Designing a minibinder against a bacterial SnoaL-like domain

The surface covered by this binder spanned strands, helices and loops of a bacterial SnoaL-like domain-containing protein, and it mixed aromatic and aliphatic side chains with charged ones. The binder was a helical protein of 94 residues. All the structures and binding outcomes that follow came from computation, and none was measured.

Target sequence: MPRLLTAVRVTALLVTSSAFAQTAAPPAPTAKSAPTPPAPPSPMKLAAERTQAALKQVPPGRPTDVKSVEDVVTALYDVISGPAGKARDWQRFRSLFYPGAQMASVQRPRPDGRPGVAPVTPEDYVTWGEEYFKAHGFFERETHRQVSGYGDLVNVLSAYEIRTSPEAAPLLRGVNNIQLSFDGQRWWVLHISWTDEKAAGAPVPTAFTRK

Starting binder: GREAIEEEIEVTIESLAKMAKLSPAYKAELMELVEDGDLDGIDDFFEDVSDRLQAGESLSDDPDVTEASNLFVLKFIRVLIALLRQLIKKLRKA

Here is the predicted structure of the unmutated complex.
């Protein structure tokens, strides 16, 4: 199976002046102080500007996918699930994630000290998933949900099972941790991390296998 | 039936070999275990593959392949290992 990768860019600006005057006699020209150059934008301002630009590139969310936390979580599972060879709606998938969102599998660091967590992007998921879903049925379904939050910030601990078809026996169990925010118009995924029973070294609690 | 199960086993082995970048010798070992229906040997084989990936053994020497793709792939490899085991059990019953 071949693998594929990609890249990014930025720009800036400048101004000057001079002159002088002080006396009642025929004057020497008055020097003006050059205006103080504007302070460089704060890192927070630059992050906001990058985010605003990136939001223009996000596909519009379906109203039925993004009106509630429950709808976003349902859409996340639905958009990646299907039989082998079914093209996923990757524009729908992209529409769920806020710019800069990350996705990460969680496991312990490797014995050689290399990290067990290495965040990827939703675009990385699209690239990998497109290859996998051509060959295999993949149905990831929620089996249990715990919701916590305050105001426009919500976290969902969502237990899952994976099957090759809806009727097949489960192949893998685990937990997704999904962070979401509301922007006044819609809910967004800010981050997803996940683990599974093998990585955790323990079965998912029995309560998590029931709705 | 049986022919459909055998085809799905073949696809699953090919996907595992690609995702874990199994050497030809490693792939041949897996294929022999599957042909023999040696479920205990298959379990040991999959434990070794999982341990290598978790131990940071790169299954790819390509410097353009990122660390994240190895870790990301573990979930899918675990799914395929579980699938292969289920298919072999079905084949024994068919």
């Amino acid at each position: 199976m071949p693998r594929l990768l990609t890249a990014v860019r930025v720009t800036a600006l400048l101004v000057t002046s001079s002159a002088f005057a002080q006396t009642a006699a025929p004057p020497a020209p008055t020097a003006k102080s050059a205006p103080t150059p504007p302070a460089p934008p704060s890192p927070m301002k630059l992050a906001a500007e990058r985010t605003q630009a990136a939001l223009k590139q996000v596909p519009p969310g379906r109203p039925t996918d993004v009106k509630s936390v429950e709808d976003v979580v349902t859409a996340l599972y639905d958009v990646i699930s299907g039989p082998a060879g079914k093209a996923r709606d990757w524009q729908r998938f992209r529409s769920l994630f806020y710019p800069g969102a990350q996705m990460a599998s969680v496991q312990r660091p490797r014995p050689d000290g290399r990290p067990g967590v290495a965040p990827v992007t939703p675009e990385d998921y699209v690239t990998w998933g497109e290859e996998y879903f051509k060959a295999h049925g993949f149905f990831e379904r929620e089996t249990h949900r715990q919701v916590s939050g305050y105001g426009d910030l919500v976290n969902v601990l969502s237990a899952y099972e994976i099957r090759t078809s809806p009727e097949a026996a489960p192949l893998l169990r685990g937990v997704n941790n999904i962070q979401l925010s509301f922007d006044g118009q819609r809910w967004w995924v800010l981050h997803i991390s996940w683990t599974d029973e093998k990585a955790a070294g323990a079965p998912v609690p029995t309560a998590f296998t029931r709705k | 039936g049986r022919e459909a199960i055998e085809e799905e086993i073949e696809v699953t082995i090919e996907s595992l070999a690609k995702m874990a970048k199994l050497s030809p010798a490693y792939k041949a070992e897996l294929m022999e275990l599957v042909e023999d229906g040696d479920l205990d040997g298959i379990d040991d084989f999959f434990e070794d593959v999982s341990d290598r990936l978790q131990a940071g053994e790169s299954l790819s020497d390509d410097p353009d392949v990122t660390e994240a793709s190895n870790l990301f792939v573990l979930k899918f490899i675990r799914v395929l290992i579980a699938l292969l085991r289920q298919l072999i059990k079905k084949l024994r019953k068919a």

Each trial made substitutions in the working design, the best binder up to that point, and was compared with it.

Trial 1. We began with Glu67→Asp, Ala82→Asn and Arg92→Lys, all in binder helix 4. Glu67 had grazed target Arg114, Ala82 had rested on target Leu171, and Arg92 had no lasting partner. Predicted affinity was essentially unchanged, so the starting design stayed. Asn82 added a hydrogen bond to the Leu171 backbone, to no evident net benefit, while Asp67 and Lys92 made no steady contact.

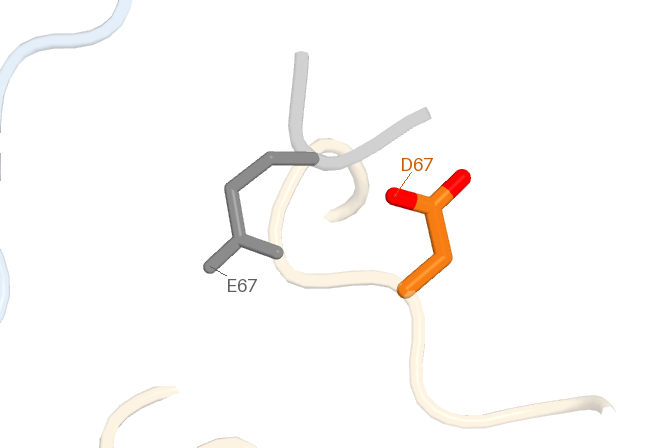
Glu67→Asp is shown with the old binder overlaid on the new pose, the old side chain gray and the new orange; target residues, blue in other close-ups, are too distant to appear. Each close-up shows one of several predicted models, with close polar atoms joined by dashes; some don't hold up in repeat predictions, and the text doesn't count them.

Trial 2. Leu53→Trp in helix 3 came with Glu67→Tyr and Leu71→Met in helix 4. Leu53 and Glu67 had brushed target Arg110 and Arg114, respectively, and Leu71 had lain against target Arg110, Gly116 and Val117. The variant was predicted to bind more tightly and became the working design. The binder shifted, bringing its Tyr67, Met71 and Leu74 onto target Trp128 and pairing its Asp43 and Asp51 with target Lys198 and Arg110. These gains may have outweighed packing lost by binder Phe72, though no single substitution could be credited.

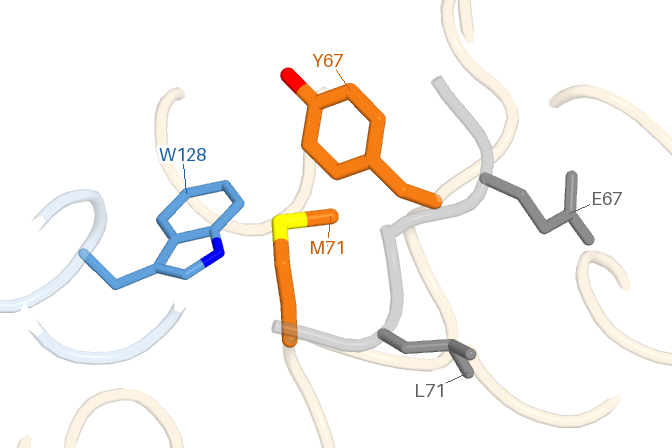
Leu71→Met and Glu67→Tyr appear beside target Trp128, with the old binder overlaid on the new pose.

Trial 3. Next came Asp43→Asn in helix 3, with Phe76→Asn and Leu80→Tyr in helix 4. Asp43 had paired with target Lys198, Phe76 had nestled among target aromatics including Trp128 and Tyr132, and Leu80 had touched target Tyr132 and His136. The set was expected to reduce affinity sharply and was dropped. No reliable pose emerged, but putting a small polar amide among aromatic rings was a plausible cause.

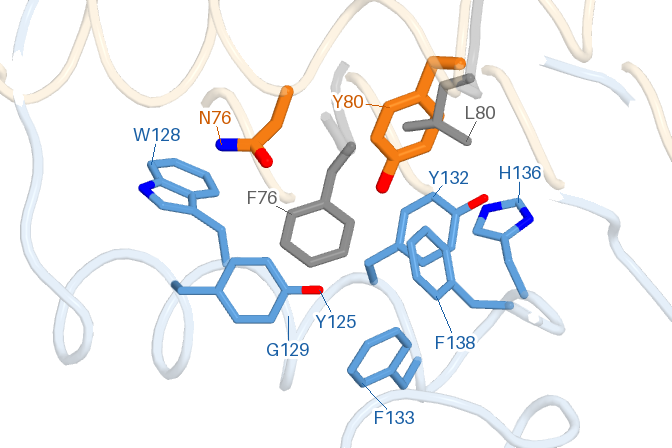
Phe76→Asn and Leu80→Tyr are laid onto the earlier pose near target Trp128, Tyr132 and His136.

Trial 4. Ser50→Glu and Gln54→Glu in helix 3 accompanied Leu74→Gly in helix 4. Ser50 had skimmed target Arg110 and Arg114, Gln54 had leaned on Arg114, and Leu74 on target Trp128. Predicted binding held level, and the working design stood. Glu50 and Glu54 formed salt bridges with Arg110 and Arg114, perhaps offset by glycine's lost packing and poor helix propensity.

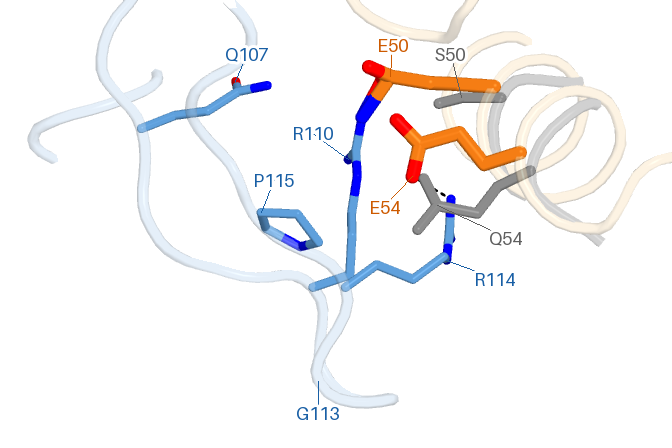
Ser50→Glu and Gln54→Glu are shown with target Arg110 and Arg114.

Trial 5. This trial combined Tyr67→Asp, Lys75→His and Leu80→Asp in helix 4. Tyr67 had touched target Trp128, and Leu80 target Tyr132 and His136. Lys75 had lain along target Tyr160 and Trp194, bonding to target Glu140 and Asn176. The combination was predicted to destabilize the complex and was set aside. In a shifted pose, Asp67 paired with target Arg110 and Arg114, while His75 and Asp80 hydrogen-bonded to target Asp196 and Tyr132. These polar contacts probably could not repay the lost packing and former salt bridges.

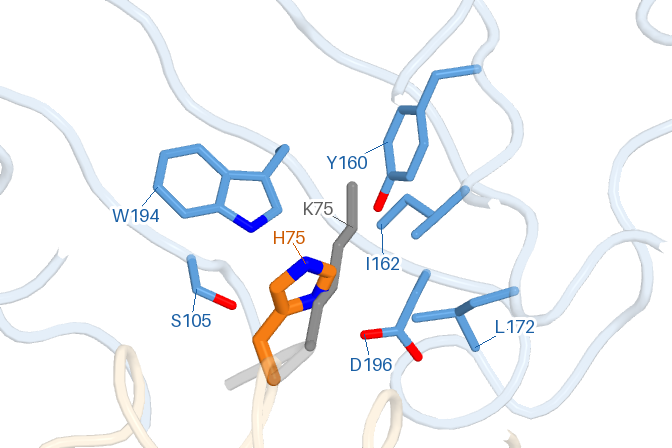
Lys75→His appears near target Tyr160, Trp194 and Asp196, with the old binder overlaid on the new pose.

Trial 6. Tyr26→Arg changed a helix 2 residue with no steady target contact, and Val79→Ile changed a helix 4 residue resting on target Ile162. The pair was expected to enhance affinity and was carried forward. Ile79 reached target Leu171 and Leu172 as well as Ile162, while Arg26 remained unengaged. The extra carbon may have filled this hydrophobic patch better, although it was not tested alone and the pose shifted, breaking the salt bridges of binder Asp43 and Asp51.

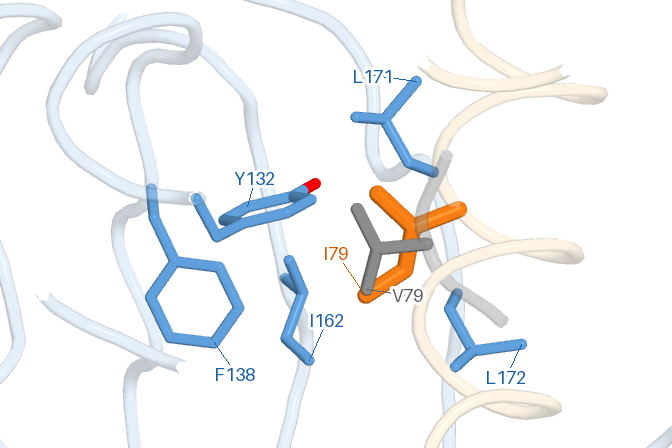
Val79→Ile is shown among target Ile162, Leu171 and Leu172.

Trial 7. Met31→Glu in helix 2 was paired with Met71→Leu. Met31 had no regular partner, whereas Met71 had touched target Gln107 and Gly116. Modelled affinity stayed about the same, and neither was kept. Leu71 settled on target Ala118, apparently trading one modest contact for another.

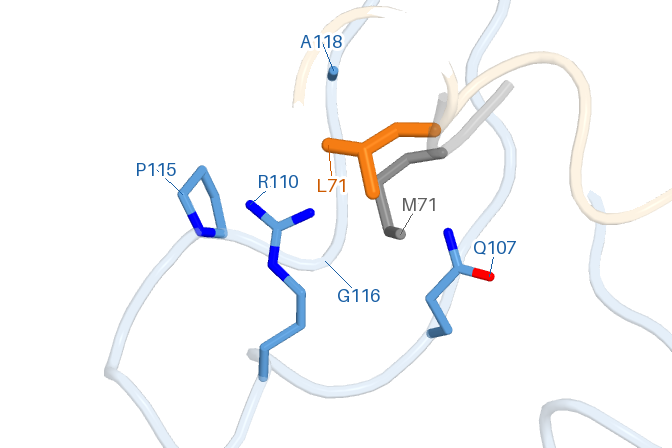
Met71→Leu is shown near target Gln107, Gly116 and Ala118.

Trial 8. Met71→Leu returned, now with Gly1→Ser at the binder's unengaged amino terminus. Again the methionine had been lying on target Gln107 and Gly116. The complex was predicted to be about as stable, so the working design remained. Leu71 covered target Gly116, Val117 and Ala118, but binder Tyr67 left target Arg114, possibly cancelling any gain.

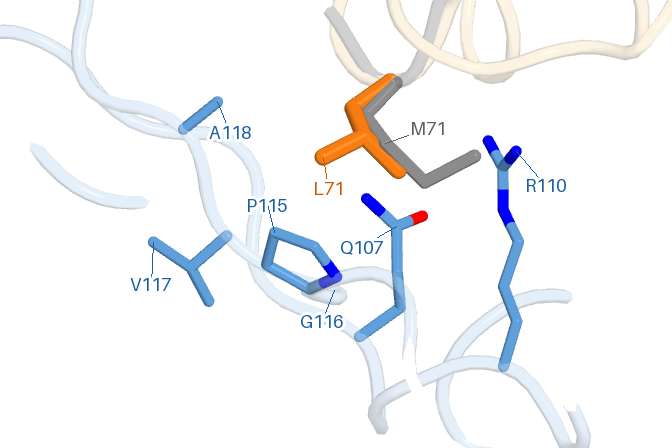
Met71→Leu appears alongside target Gly116, Val117 and Ala118.

Trial 9. Gln54→Met and Leu74→Arg replaced residues that had, respectively, rested on target Pro111 and grazed target Gln107. Expected affinity hardly moved, and both were left behind. The new side chains kept the same contacts, suggesting that these sites tolerated varied chemistry.

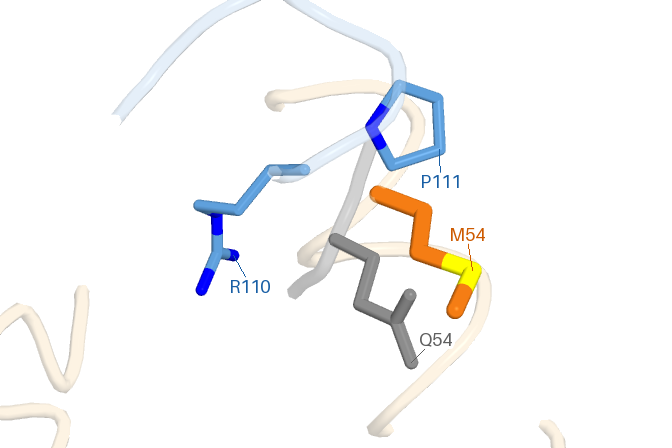
Gln54→Met is shown with target Arg110 and Pro111.

Trial 10. Here Gly1→Ser and Met71→Leu were joined by Trp53→Leu. Gly1 had been free, Met71 had touched target Gln107 and Gly116, and Trp53 had brushed target Arg110 and Arg114. Together they were predicted to stabilize the complex, and all were adopted. Leu71 spread across target Gln107, Gly116, Val117 and Ala118, and the backbone of binder Ala55 hydrogen-bonded to Arg114. Only Trp53→Leu distinguished this variant from trial 8. Since Leu53 made no steady contact, the benefit was probably indirect, with the smaller side chain letting its neighbours settle.

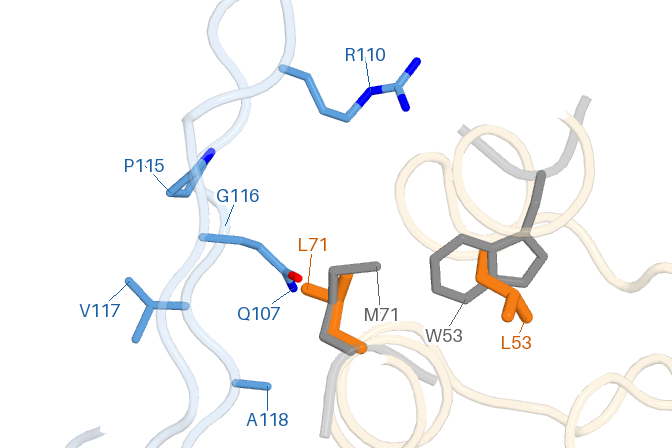
Met71→Leu and Trp53→Leu appear with target Gln107, Arg110, Gly116, Val117 and Ala118.

Trial 11. Phe72→Ile and Arg78→Asn both fell in helix 4. Phe72 had sat among target Val120, Tyr125, Trp128 and Trp194. Arg78 had formed a salt bridge with target Asp196 and leaned on target Lys198 and Ala199. The variant was predicted to bind far more weakly and was discarded. Ile72 retained only Val120 and Trp128, and Asn78 only Lys198. Lost aromatic packing, lost charge pairing or both were likely responsible.

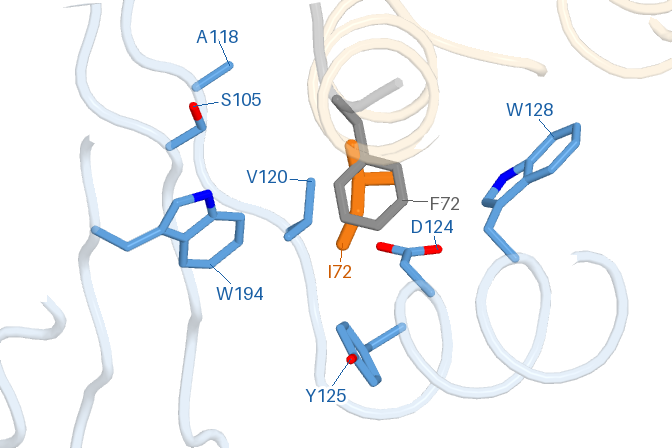
Phe72→Ile is shown among target Val120, Tyr125, Trp128 and Trp194.

Trial 12. Ser15→Tyr in helix 1 came with Ile79→Leu. Ser15 had hydrogen-bonded to target His136, and Ile79 had contacted target Ile162, Leu171 and Leu172. A large loss of affinity was predicted, and the working design stayed. The variant could not be placed with confidence, so crowding by tyrosine or a poor fit of leucine remained conjecture.

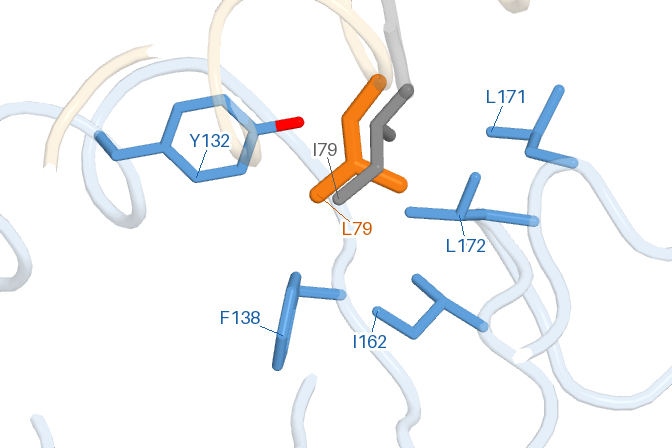
Ile79→Leu is shown near target Ile162, Leu171 and Leu172.

Trial 13. Glu8→Asp, Ala55→Ile and Leu74→Val altered helices 1, 3 and 4. Glu8 and Leu74 had lightly touched target Thr164 and Gln107, and the Ala55 backbone had bonded to target Arg114. These substitutions were expected to reduce affinity and were not retained. Ile55 kept that bond and added packing against target Arg110, Val74 still grazed Gln107, and Asp8 had no steady partner. The contacts did not explain the decline.

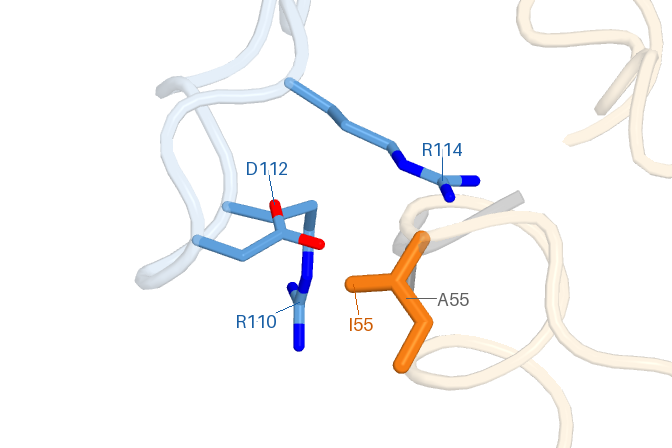
Ala55→Ile appears beside target Arg110, Asp112 and Arg114.

Trial 14. Lys75→Val, Leu83→Lys and Gln86→Ala ran along helix 4. Lys75 had lain against target Leu172 and Trp194, Leu83 against target Thr164 and Leu171, and Gln86 had hydrogen-bonded to the target backbone at Ala169 and Pro170. The set was predicted to destabilize the complex greatly and was rejected. Val75 kept only Trp194 and Ala86 lost contact, although Lys83 still touched Leu171 and bonded to target His136. The shortened side chains probably lacked the necessary reach.

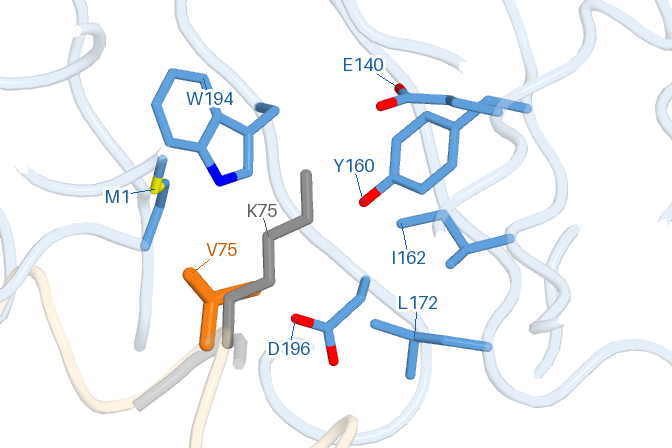
Lys75→Val is shown with target Tyr160, Leu172 and Trp194.

Trial 15. Asp51→Gln in helix 3 accompanied Lys75→Phe. Asp51 had skimmed target Arg110, and Lys75 had rested on target Leu172 and Trp194. The variant was predicted to bind about equally well and was not adopted. The Gln51 backbone bonded to Arg110, while Phe75 kept the lysine's partners and added target Ile162. A large nonpolar side chain could apparently stand in for lysine here.

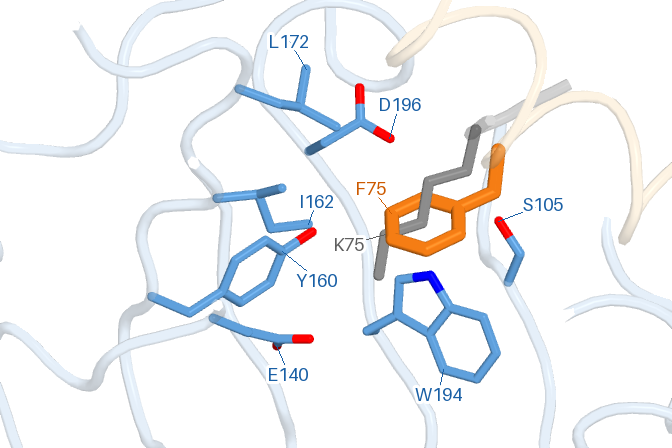
Lys75→Phe appears among target Ile162, Leu172 and Trp194.

Trial 16. Asp51→Asn, Val73→Arg and Lys75→Ile came together. Asp51 had grazed target Arg110, Val73 in helix 4 had touched target Trp128, and Lys75 target Leu172 and Trp194. Weaker binding was predicted, so the working design stood. Asn51 bonded to Arg110, Arg73 stayed on Trp128, and Ile75 exchanged Leu172 for target Ser105. Like valine, isoleucine branches near the backbone and may have fitted poorly, though the new charge at binder position 73 could also have mattered.

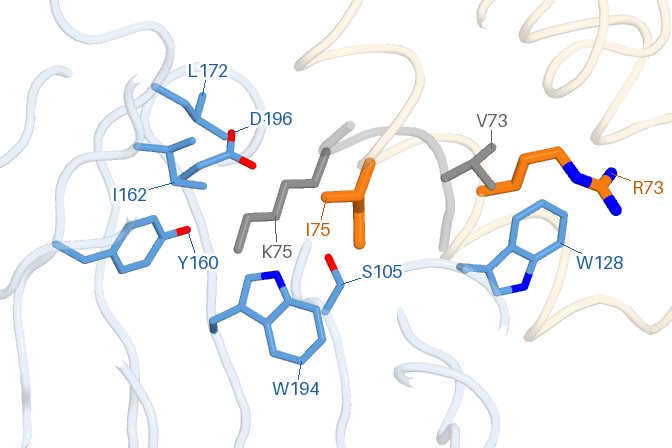
Lys75→Ile and Val73→Arg are shown with target Ser105, Trp128, Leu172 and Trp194.

Trial 17. Ile79→Val, Ala82→Asn and Lys90→Glu all lay in helix 4. Ile79 had contacted target Ile162, Leu171 and Leu172, Ala82 had touched Leu171, and Lys90 had been free. The changes were expected to reduce affinity and were dropped. Val79 kept the same partners and Asn82 bonded to the Leu171 backbone, but binder Lys75 lost Leu172 and binder Gln86 lost its bond to target Ala169. Valine may have filled the patch less snugly, consistent with trial 6.

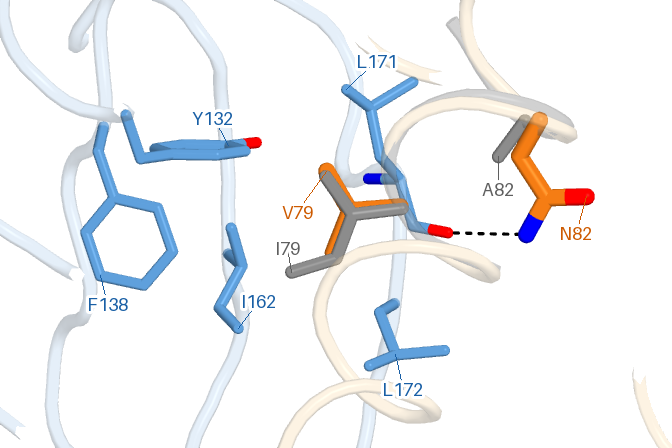
Ile79→Val and Ala82→Asn appear near target Ile162, Leu171 and Leu172.

Trial 18. Ile79→Val and Ala82→Asn again replaced residues resting on target Leu171, this time with Tyr67→Asp. Tyr67 had hydrogen-bonded to the backbone of target Pro115. The variant was predicted to bind much more weakly and was not kept. Val79 and Asn82 behaved as before, and Asp67 made no lasting contact. Losing the tyrosine plausibly deepened the decline, although this variant also lacked Lys90→Glu.

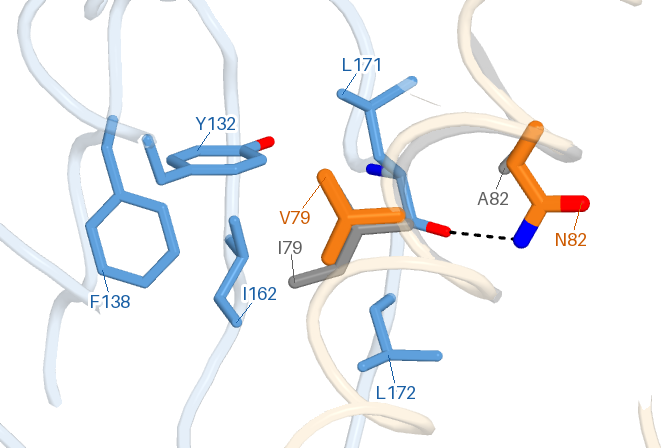
Ile79→Val and Ala82→Asn are shown with target Tyr132, Phe138, Ile162, Leu171 and Leu172.

The best design overall came from trial 10. It differed from the start by Gly1→Ser, Tyr26→Arg, Glu67→Tyr and Val79→Ile, as binder positions 53 and 71 had returned to leucine. Its interface was modelled with confidence, and it was predicted to bind far more tightly than the starting design.

Final binder: SREAIEEEIEVTIESLAKMAKLSPARKAELMELVEDGDLDGIDDFFEDVSDRLQAGESLSDDPDVTYASNLFVLKFIRILIALLRQLIKKLRKA

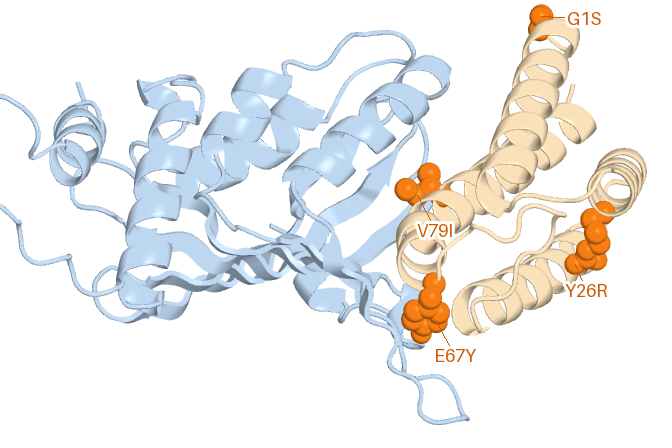
The final complex shows the target in pale blue and the binder in pale orange, with side chains that differ from the start as orange spheres.

So what did this target want? The predictions favored an interface carried by binder helix 4, with Phe72 and Phe76 against the aromatic surface around target Trp128, supported by nonpolar binder Leu71, Val73 and Leu80. They favored binder Ile79 and Leu83 near target Leu171, tyrosine at binder position 67, and lysine or phenylalanine at 75. The preferred polar links joined binder Arg78 to target Asp196, binder Gln86 to the target backbone, and binder Ser15 to target His136.

Because substitutions came in groups, these preferences remained inferences. With that caution, the predictions argued against shrinking the binder's central aromatics, placing valine or isoleucine at its position 75, charging its positions 73, 80 and 83, or putting bulky rings at 15 and 53. Extra hydrogen bonds and salt bridges were no guarantee of better predicted affinity, especially when packing was lost in exchange.